Client: My target is a Rieske domain-containing protein. Where does my 70-residue minibinder sit on it?

The target sequence is: MKKHLLIFIVLTLFLGCSDSSFNNKNPYIPNYTFTIDINMNLPAYSNLQYPSNAIYYSGIGTKGIYIFNTGSGYNAFDAACPNQVISSCSTMTLKGINLICPCDSAEYSLFTGQGGSQYPLKQYRVEVNGNVLRVYN

The starting binder is: DEEREMIEKELKHREANLKFYIKALRKVIRDAREGKSSKSKKNIRKEIKAIIRFIIKVIIQIRILRILLQ

Computed backbone of the complex, before any changes:
Amino acid sequence: MKKHLLIFIVLTLFLGCSDSSFNNKNPYIPNYTFTIDINMNLPAYSNLQYPSNAIYYSGIGTKGIYIFNTGSGYNAFDAACPNQVISSCSTMTLKGINLICPCDSAEYSLFTGQGGSQYPLKQYRVEVNGNVLRVYN
Amino acid sequence: DEEREMIEKELKHREANLKFYIKALRKVIRDAREGKSSKSKKNIRKEIKAIIRFIIKVIIQIRILRILLQ
């Protein structure tokens, strides 16, 4: 009776260990491999420790990345507009909890990566180790 | 003691998170009602659900932290 319930509870704990699978492929945004570590103790990144804050990190991915503190974790997205051919207008700008594509004024949620067009933001994985974020593709 | 100060710091952090989620939720709903959002209605609903889940989680965390301070 109680023994079978305990076994079931233990089994469900093991089932909760898998990472969510996400397909971040986008026909306009090349799939570059990278790994970076963001130390939030550094002044340039310290605002990431507080919810609602995002930072822009250049030099990786296609147009750099935005990293956003959701309050419960972090989301990382390529800054490239995900729904058109890459051009001089393709670096999205931060506006509150959204990214805005200058090419077409489309907005995308930093909570979900979703907008109103065919493709969502290209999302990258984030691993949290204390005050260091590892962002990778 | 040091343990109590750590709990109080964490509580203030969670209370700030709650304020942020409520403001974010209100903004998402307001922008949708005013027709100011280019997001799809389906994706706005997903965003609202995600923010509500964060609100519920942080409320539970706040209650736990307040109990620990008693």

Consultant: Its two helices and their connecting loop lie against a patch of target strands and loops. All structures here are predicted, and the binding outcomes are computed from them rather than measured.

Client: Binder R14 grazes target G71, while binder K39 hydrogen-bonds to target N98 and rests against E107 and G115. Would you expect R14K/K39L to help engagement?

Consultant: No, it should hinder engagement severely. No reliable bound arrangement emerges. Leucine cannot make lysine's hydrogen bond, a plausible cause, though this variant doesn't separate the two replacements.

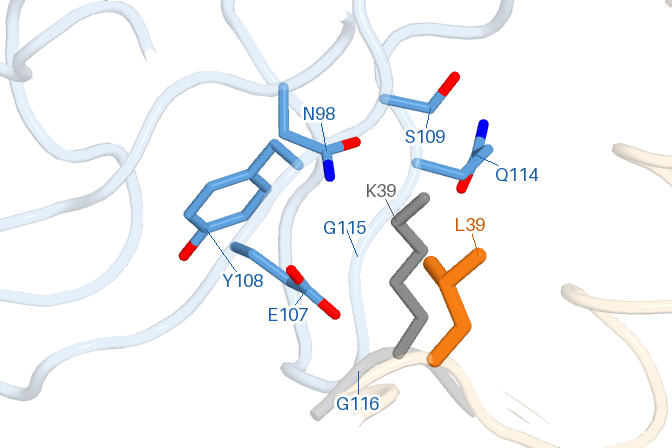
K39L is shown with the old side chain gray, the new one orange, and target residues including N98, E107 and G115 blue. Each close-up shows one of several predicted models, with close polar atoms joined by dashes; the text follows the consensus of the predictions, so the two can differ.

Client: Binder I51 lies against target F111. Would you keep the I51R variant or drop it?

Consultant: Drop it; predicted binding suffers badly. The binder has no convincing placement, probably because a charged side chain is a poor substitute for a hydrophobic one beside that aromatic ring.

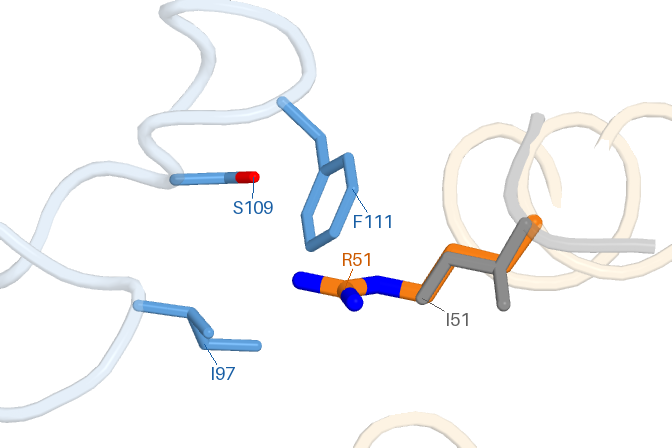
I51R is shown near target I97, S109 and F111.

Client: Would ordering K39S alone, changing the lysine that reaches target N98, E107 and G115, give me a better binder?

Consultant: No, a much worse one is predicted, with no dependable complex. Serine is polar but short, which suggests this position needs lysine's reach, its charge, or both.

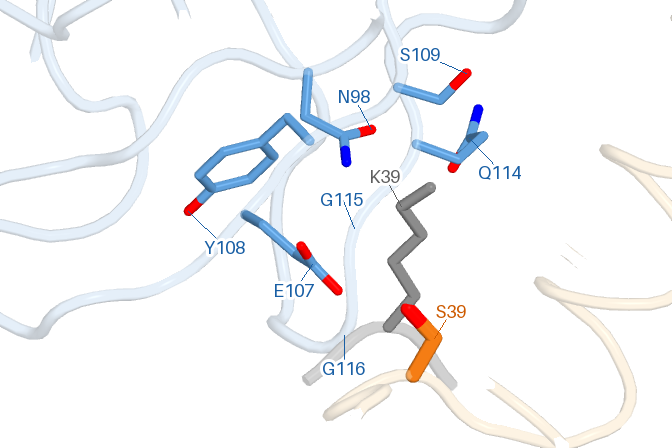
K39S is shown near target N98, E107 and G115.

Client: Binder A50 only brushes target T112. True or false: A50V makes the binder weaker.

Consultant: False, it is predicted to become much stronger. Valine settles against target T112, and its two extra methyl groups probably fill space that alanine leaves empty. A50V is carried forward as the running best.

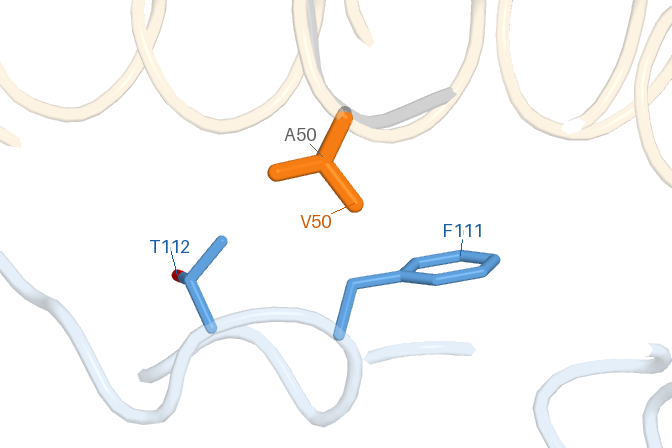
A50V is shown beside target F111 and T112.

Client: Binder E47 hydrogen-bonds to target S109 and contacts both S109 and T112. If E47V were added, would binding suffer?

Consultant: Yes, modelled binding would suffer greatly, leaving no trustworthy placement. Valine is shorter than glutamate and its side chain cannot accept a hydrogen bond, so it likely leaves the target's serine hydroxyl without a partner.

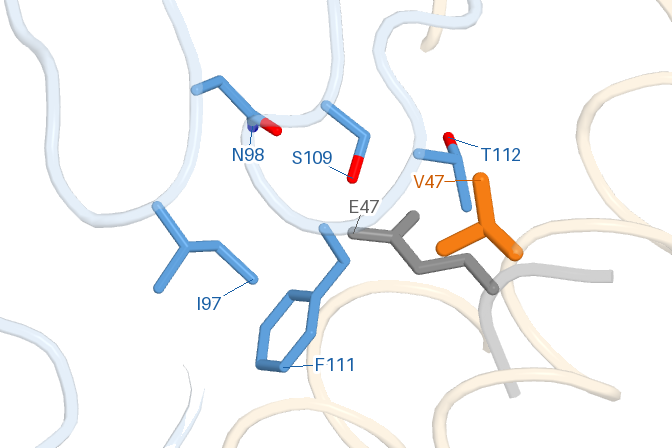
E47V is shown near target S109, F111 and T112.

Client: Binder S38 makes backbone-mediated hydrogen bonds with target E107, and binder F54 covers target T70, S72 and F111. Does S38T/F54M reduce affinity?

Consultant: No, it leaves predicted affinity about as is. Threonine keeps those bonds and adds contact with target A106, while methionine retains target T70 and F111. Binder F20 gains target F68, and binder Y21 gains target F111 but loses its bond to the S72 side chain. Both replacements seem to preserve enough of the original chemistry, but neither is carried forward.

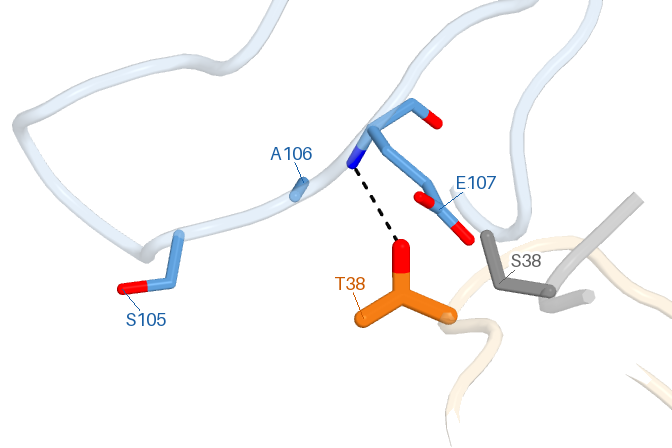
S38T is shown beside target S105, A106 and E107.

Client: Binder V28 just reaches target I97, and binder I60 has no consistent target contact. Would you expect V28Y/I60W to help engagement?

Consultant: No, it should hinder it severely. The complex is no longer reliably predicted. Either large ring might crowd the interface or disturb the binder's own helices, but I can't tell which is responsible.

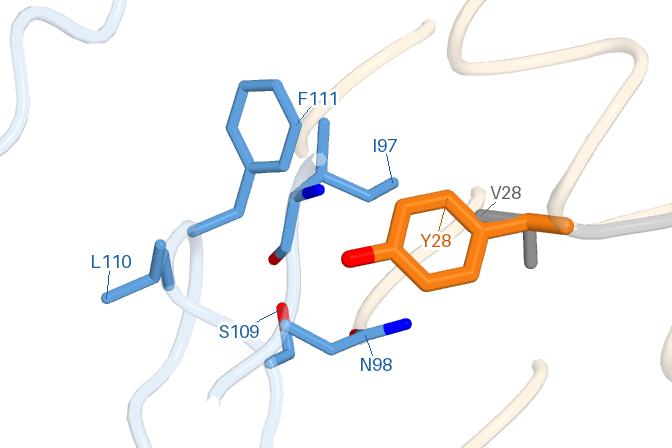
V28Y is shown near target I97, N98 and F111.

Client: Binder S40 shares a backbone-to-backbone hydrogen bond with target G115, while binder I60 lacks a regular partner. Would you keep S40Q/I60V or drop it?

Consultant: Drop it; computed binding suffers heavily, and no clear binding mode remains. Glutamine could in principle make the same backbone bond, so the contacts alone don't explain this. Perhaps the loop has room only for a small residue.

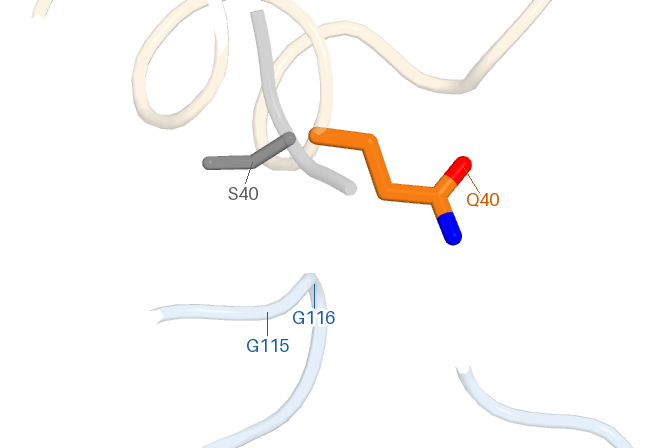
S40Q is shown beside target G115 and G116.

Client: Binder I29 makes no lasting contact with the target. Would ordering I29T give me a better binder than I have now?

Consultant: No, an equivalent one is predicted. Threonine also stays off the target. A contact appears elsewhere, between binder L68 and target K3, without evident benefit, and the running best is unchanged.

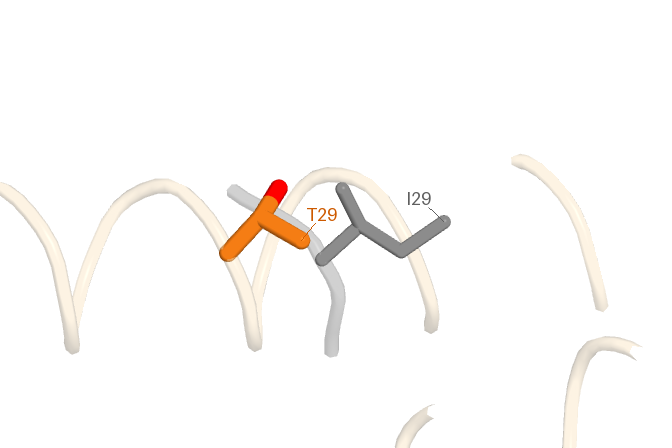
I29T is shown with no target residue close enough to draw.

Client: Binder E47 bonds to target S109 and leans on T112, while binder K57 skims target F14 and S72. True or false: E47V/K57F weakens the binder.

Consultant: True, it is predicted to become far weaker, with no credible docked position. E47V alone does similar damage, so it probably suffices to explain this, and K57F evidently doesn't rescue it.

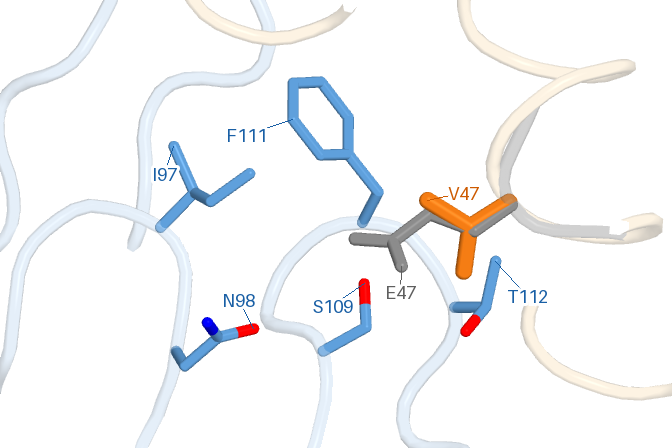
E47V is shown with target N98, S109 and T112.

Client: Binder N17 touches target P51 and hydrogen-bonds to the G71 backbone. Binder F20 nestles among target P51, S52, I97 and F111. If N17H/F20V were made, would binding suffer?

Consultant: Yes, predicted binding would suffer greatly. Each new residue contacts only target P51, and binder Y21 loses its bond to the target S72 side chain. Valine seems too small to span the patch that phenylalanine covers, though losing asparagine's hydrogen bond may contribute too.

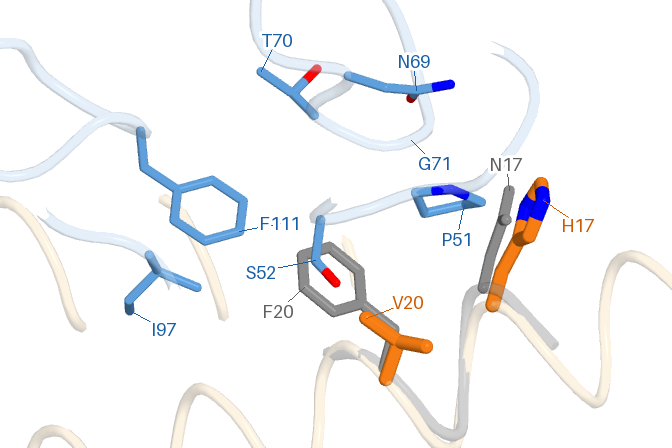
N17H/F20V is shown near target P51, S52, G71, I97 and F111.

Client: Does I60V by itself, at that position with no stable target contact, reduce affinity?

Consultant: No, computed affinity stays about level, and valine finds no steady partner either. It isn't adopted, but it points to S40Q as the damaging half of S40Q/I60V.

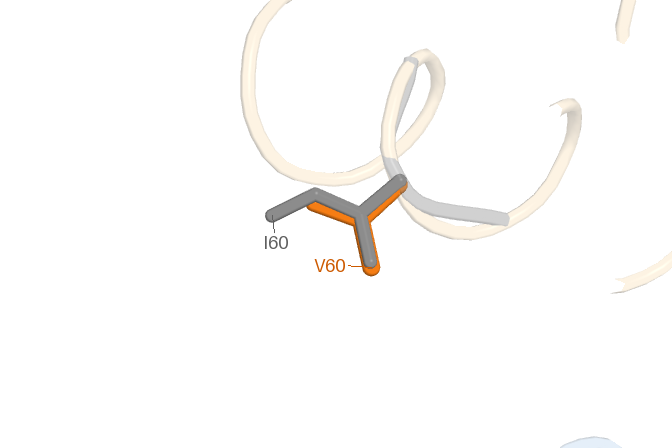
I60V is shown with no target residue within drawing range.

Client: Would you expect F20H to help, putting a different ring where phenylalanine meets target P51, S52, I97 and F111?

Consultant: No, it should hinder engagement greatly. Histidine keeps only target P51. Binder N17 also loses its bond to target G71, and binder Y21 its bond to the target S72 side chain. A smaller, more polar ring apparently fits this largely hydrophobic patch poorly and unsettles its neighbours.

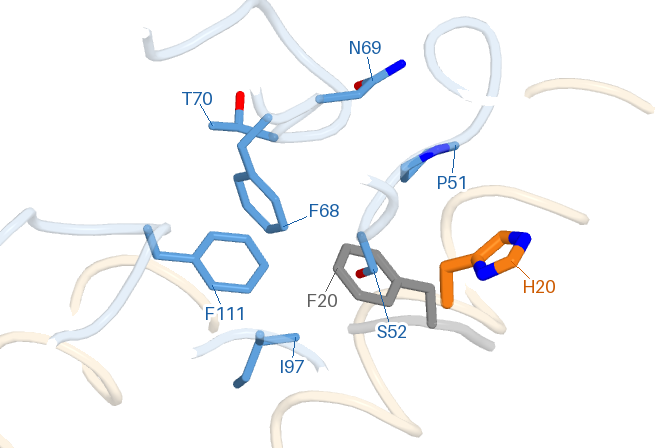
F20H is shown among target P51, S52, I97 and F111.

Client: Consider F20H/F54W, which changes that same phenylalanine and the one lying on target T70, S72 and F111. Would you keep it or drop it?

Consultant: Drop it; modelled binding suffers badly, and the binder's placement becomes uncertain. F20H is already harmful alone, so this says little about tryptophan except that it fails to compensate.

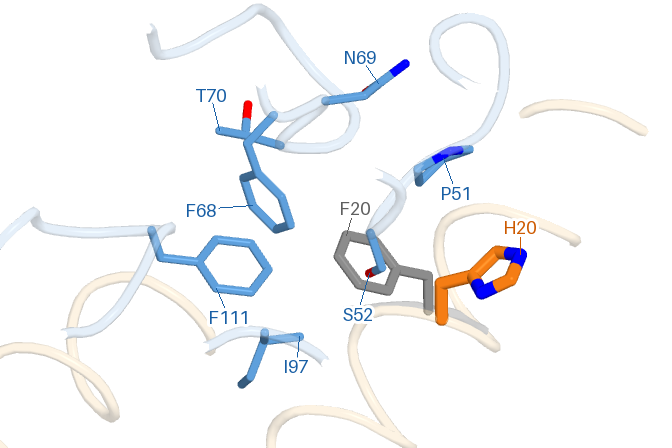
F20H is shown with target P51, F68, I97 and F111.

Client: Binder K57 makes only glancing contact with target F14 and S72. Would ordering K57Q give me a better binder?

Consultant: No, the prediction is an equivalent binder. Glutamine merely brushes target S72, suggesting that lysine's charge contributes little here. The running best still carries only A50V.

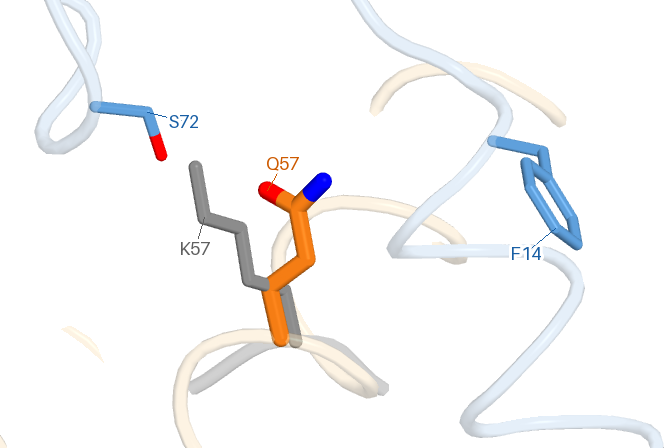
K57Q is shown near target F14 and S72.

Client: In the binder's loop, S37 hydrogen-bonds to target E107. True or false: S37W makes the binder weaker.

Consultant: True, it is expected to become much weaker, and no well-defined complex emerges. Tryptophan removes a hydroxyl suited to the target's glutamate and adds considerable bulk. Either change could dislodge the loop.

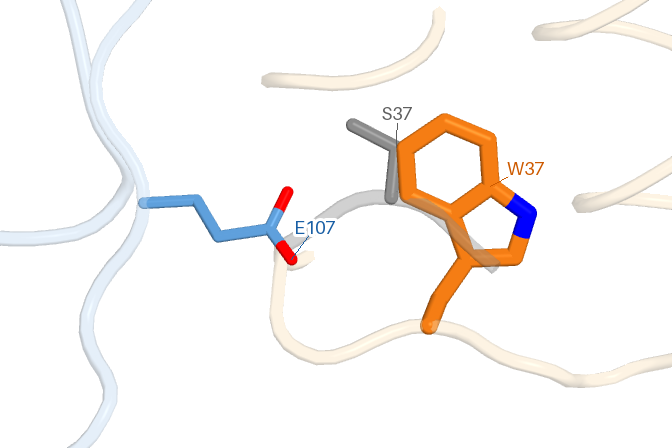
S37W is shown beside target E107.

Client: If N17E were made, replacing the asparagine that touches target P51 and bonds to the G71 backbone, would binding suffer?

Consultant: Yes, predicted binding would suffer, though less drastically. Glutamate touches target P51 and G71 without the hydrogen bond. Binder Y21 also loses contact with target G71 and its bond to the S72 side chain. The likely reason is that asparagine's amide can donate a hydrogen bond to a backbone carbonyl, whereas a carboxylate cannot.

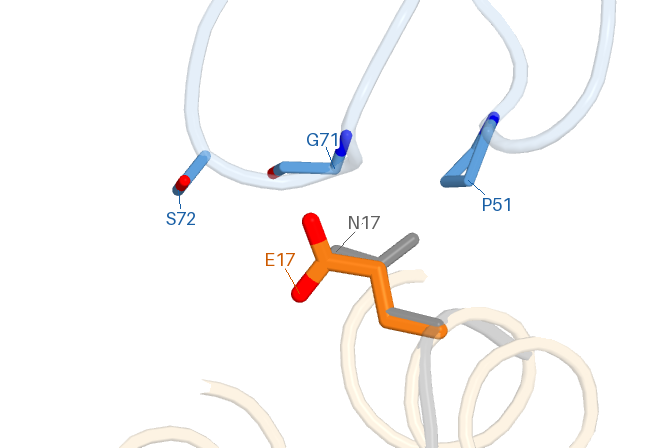
N17E is shown near target P51, G71 and S72.

Client: Binder F20 spans target P51, S52, I97 and F111. In the running best, binder K39 bonds to target N98 and lies along E107, S109 and G115. Does F20R/K39R reduce affinity?

Consultant: Yes, it sharply reduces predicted affinity, with no reliable bound structure. Placing a charge on phenylalanine's hydrophobic patch is the likelier cause, but K39R isn't isolated, so I can't call it harmless.

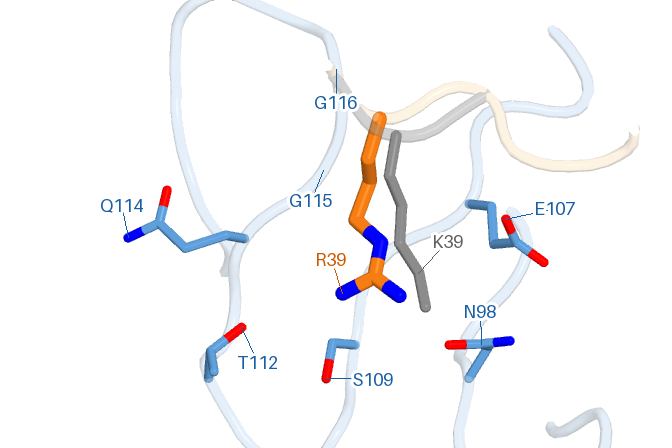
K39R is shown near target N98, E107, S109 and G115.

Client: Binder Y21 rests on target T70 and G71, hydrogen-bonding to the T70 and S72 backbones and the S72 side chain. Binder K57 grazes target F14 and S72. Would you expect Y21L/K57R to help engagement?

Consultant: Yes, it should help, and it becomes the running best. Leucine sits against target G71 and F111, while arginine hydrogen-bonds to target S72. Binder H13 gains a bond to the target Q49 backbone, and binder F20 reaches target F68. Leucine may extend the hydrophobic cluster while arginine takes over some of tyrosine's polar role, but neither can be credited alone.

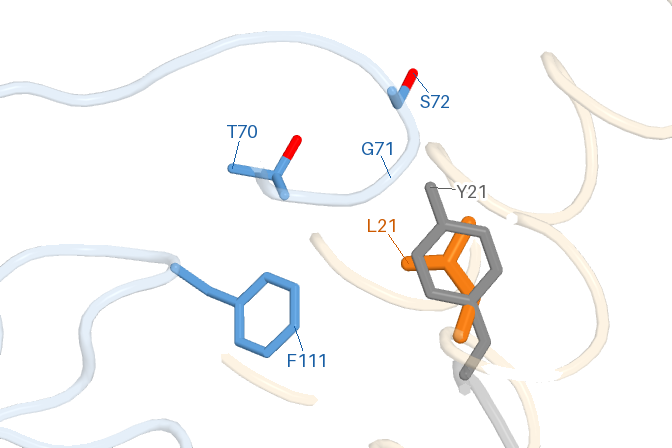
Y21L is shown near target T70, G71, S72 and F111.

Client: Which design comes out best overall?

Consultant: The one carrying Y21L/A50V/K57R, which is predicted to bind far better than the start and has a confidently modelled interface.

Its sequence is: DEEREMIEKELKHREANLKFLIKALRKVIRDAREGKSSKSKKNIRKEIKVIIRFIIRVIIQIRILRILLQ

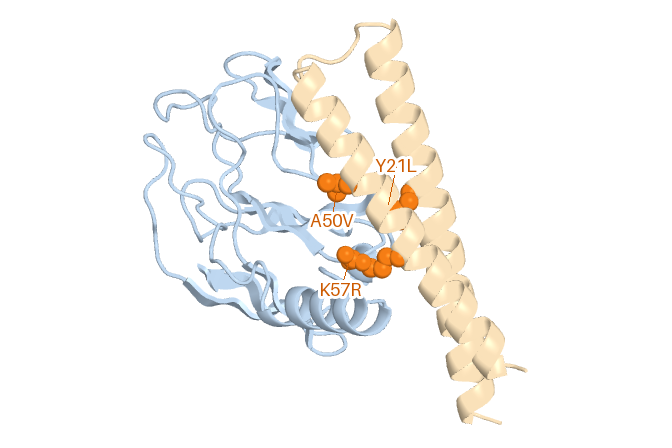
The whole final complex is shown with the target pale blue, the binder pale orange, and the Y21L/A50V/K57R side chains as orange spheres.

Client: So what does this target want from a binder?

Consultant: The predictions favor hydrophobic cover over target F111 and its neighbours P51, I97 and T112, supplied by binder F20, L21, A24, V50, I51 and F54. Keep phenylalanine at 20, isoleucine at 51, and valine rather than alanine at 50. Methionine is tolerated at 54, at least alongside S38T.

Around that core they favor well-placed hydrogen bonds: binder N17 to target G71, binder E47 to target S109, and binder R57, introduced together with L21, to target S72. The binder's loop appears to need small residues at 37 and 40 and a long lysine at 39 to hold target E107, G115 and N98, respectively.

Avoid polar or charged replacements at binder 20 and 51, bulk at 37 and 40, and side chains that give up the hydrogen bonds at 17, 39 or 47. Modest changes away from the interface, such as I29T and I60V, leave predicted binding about where it is.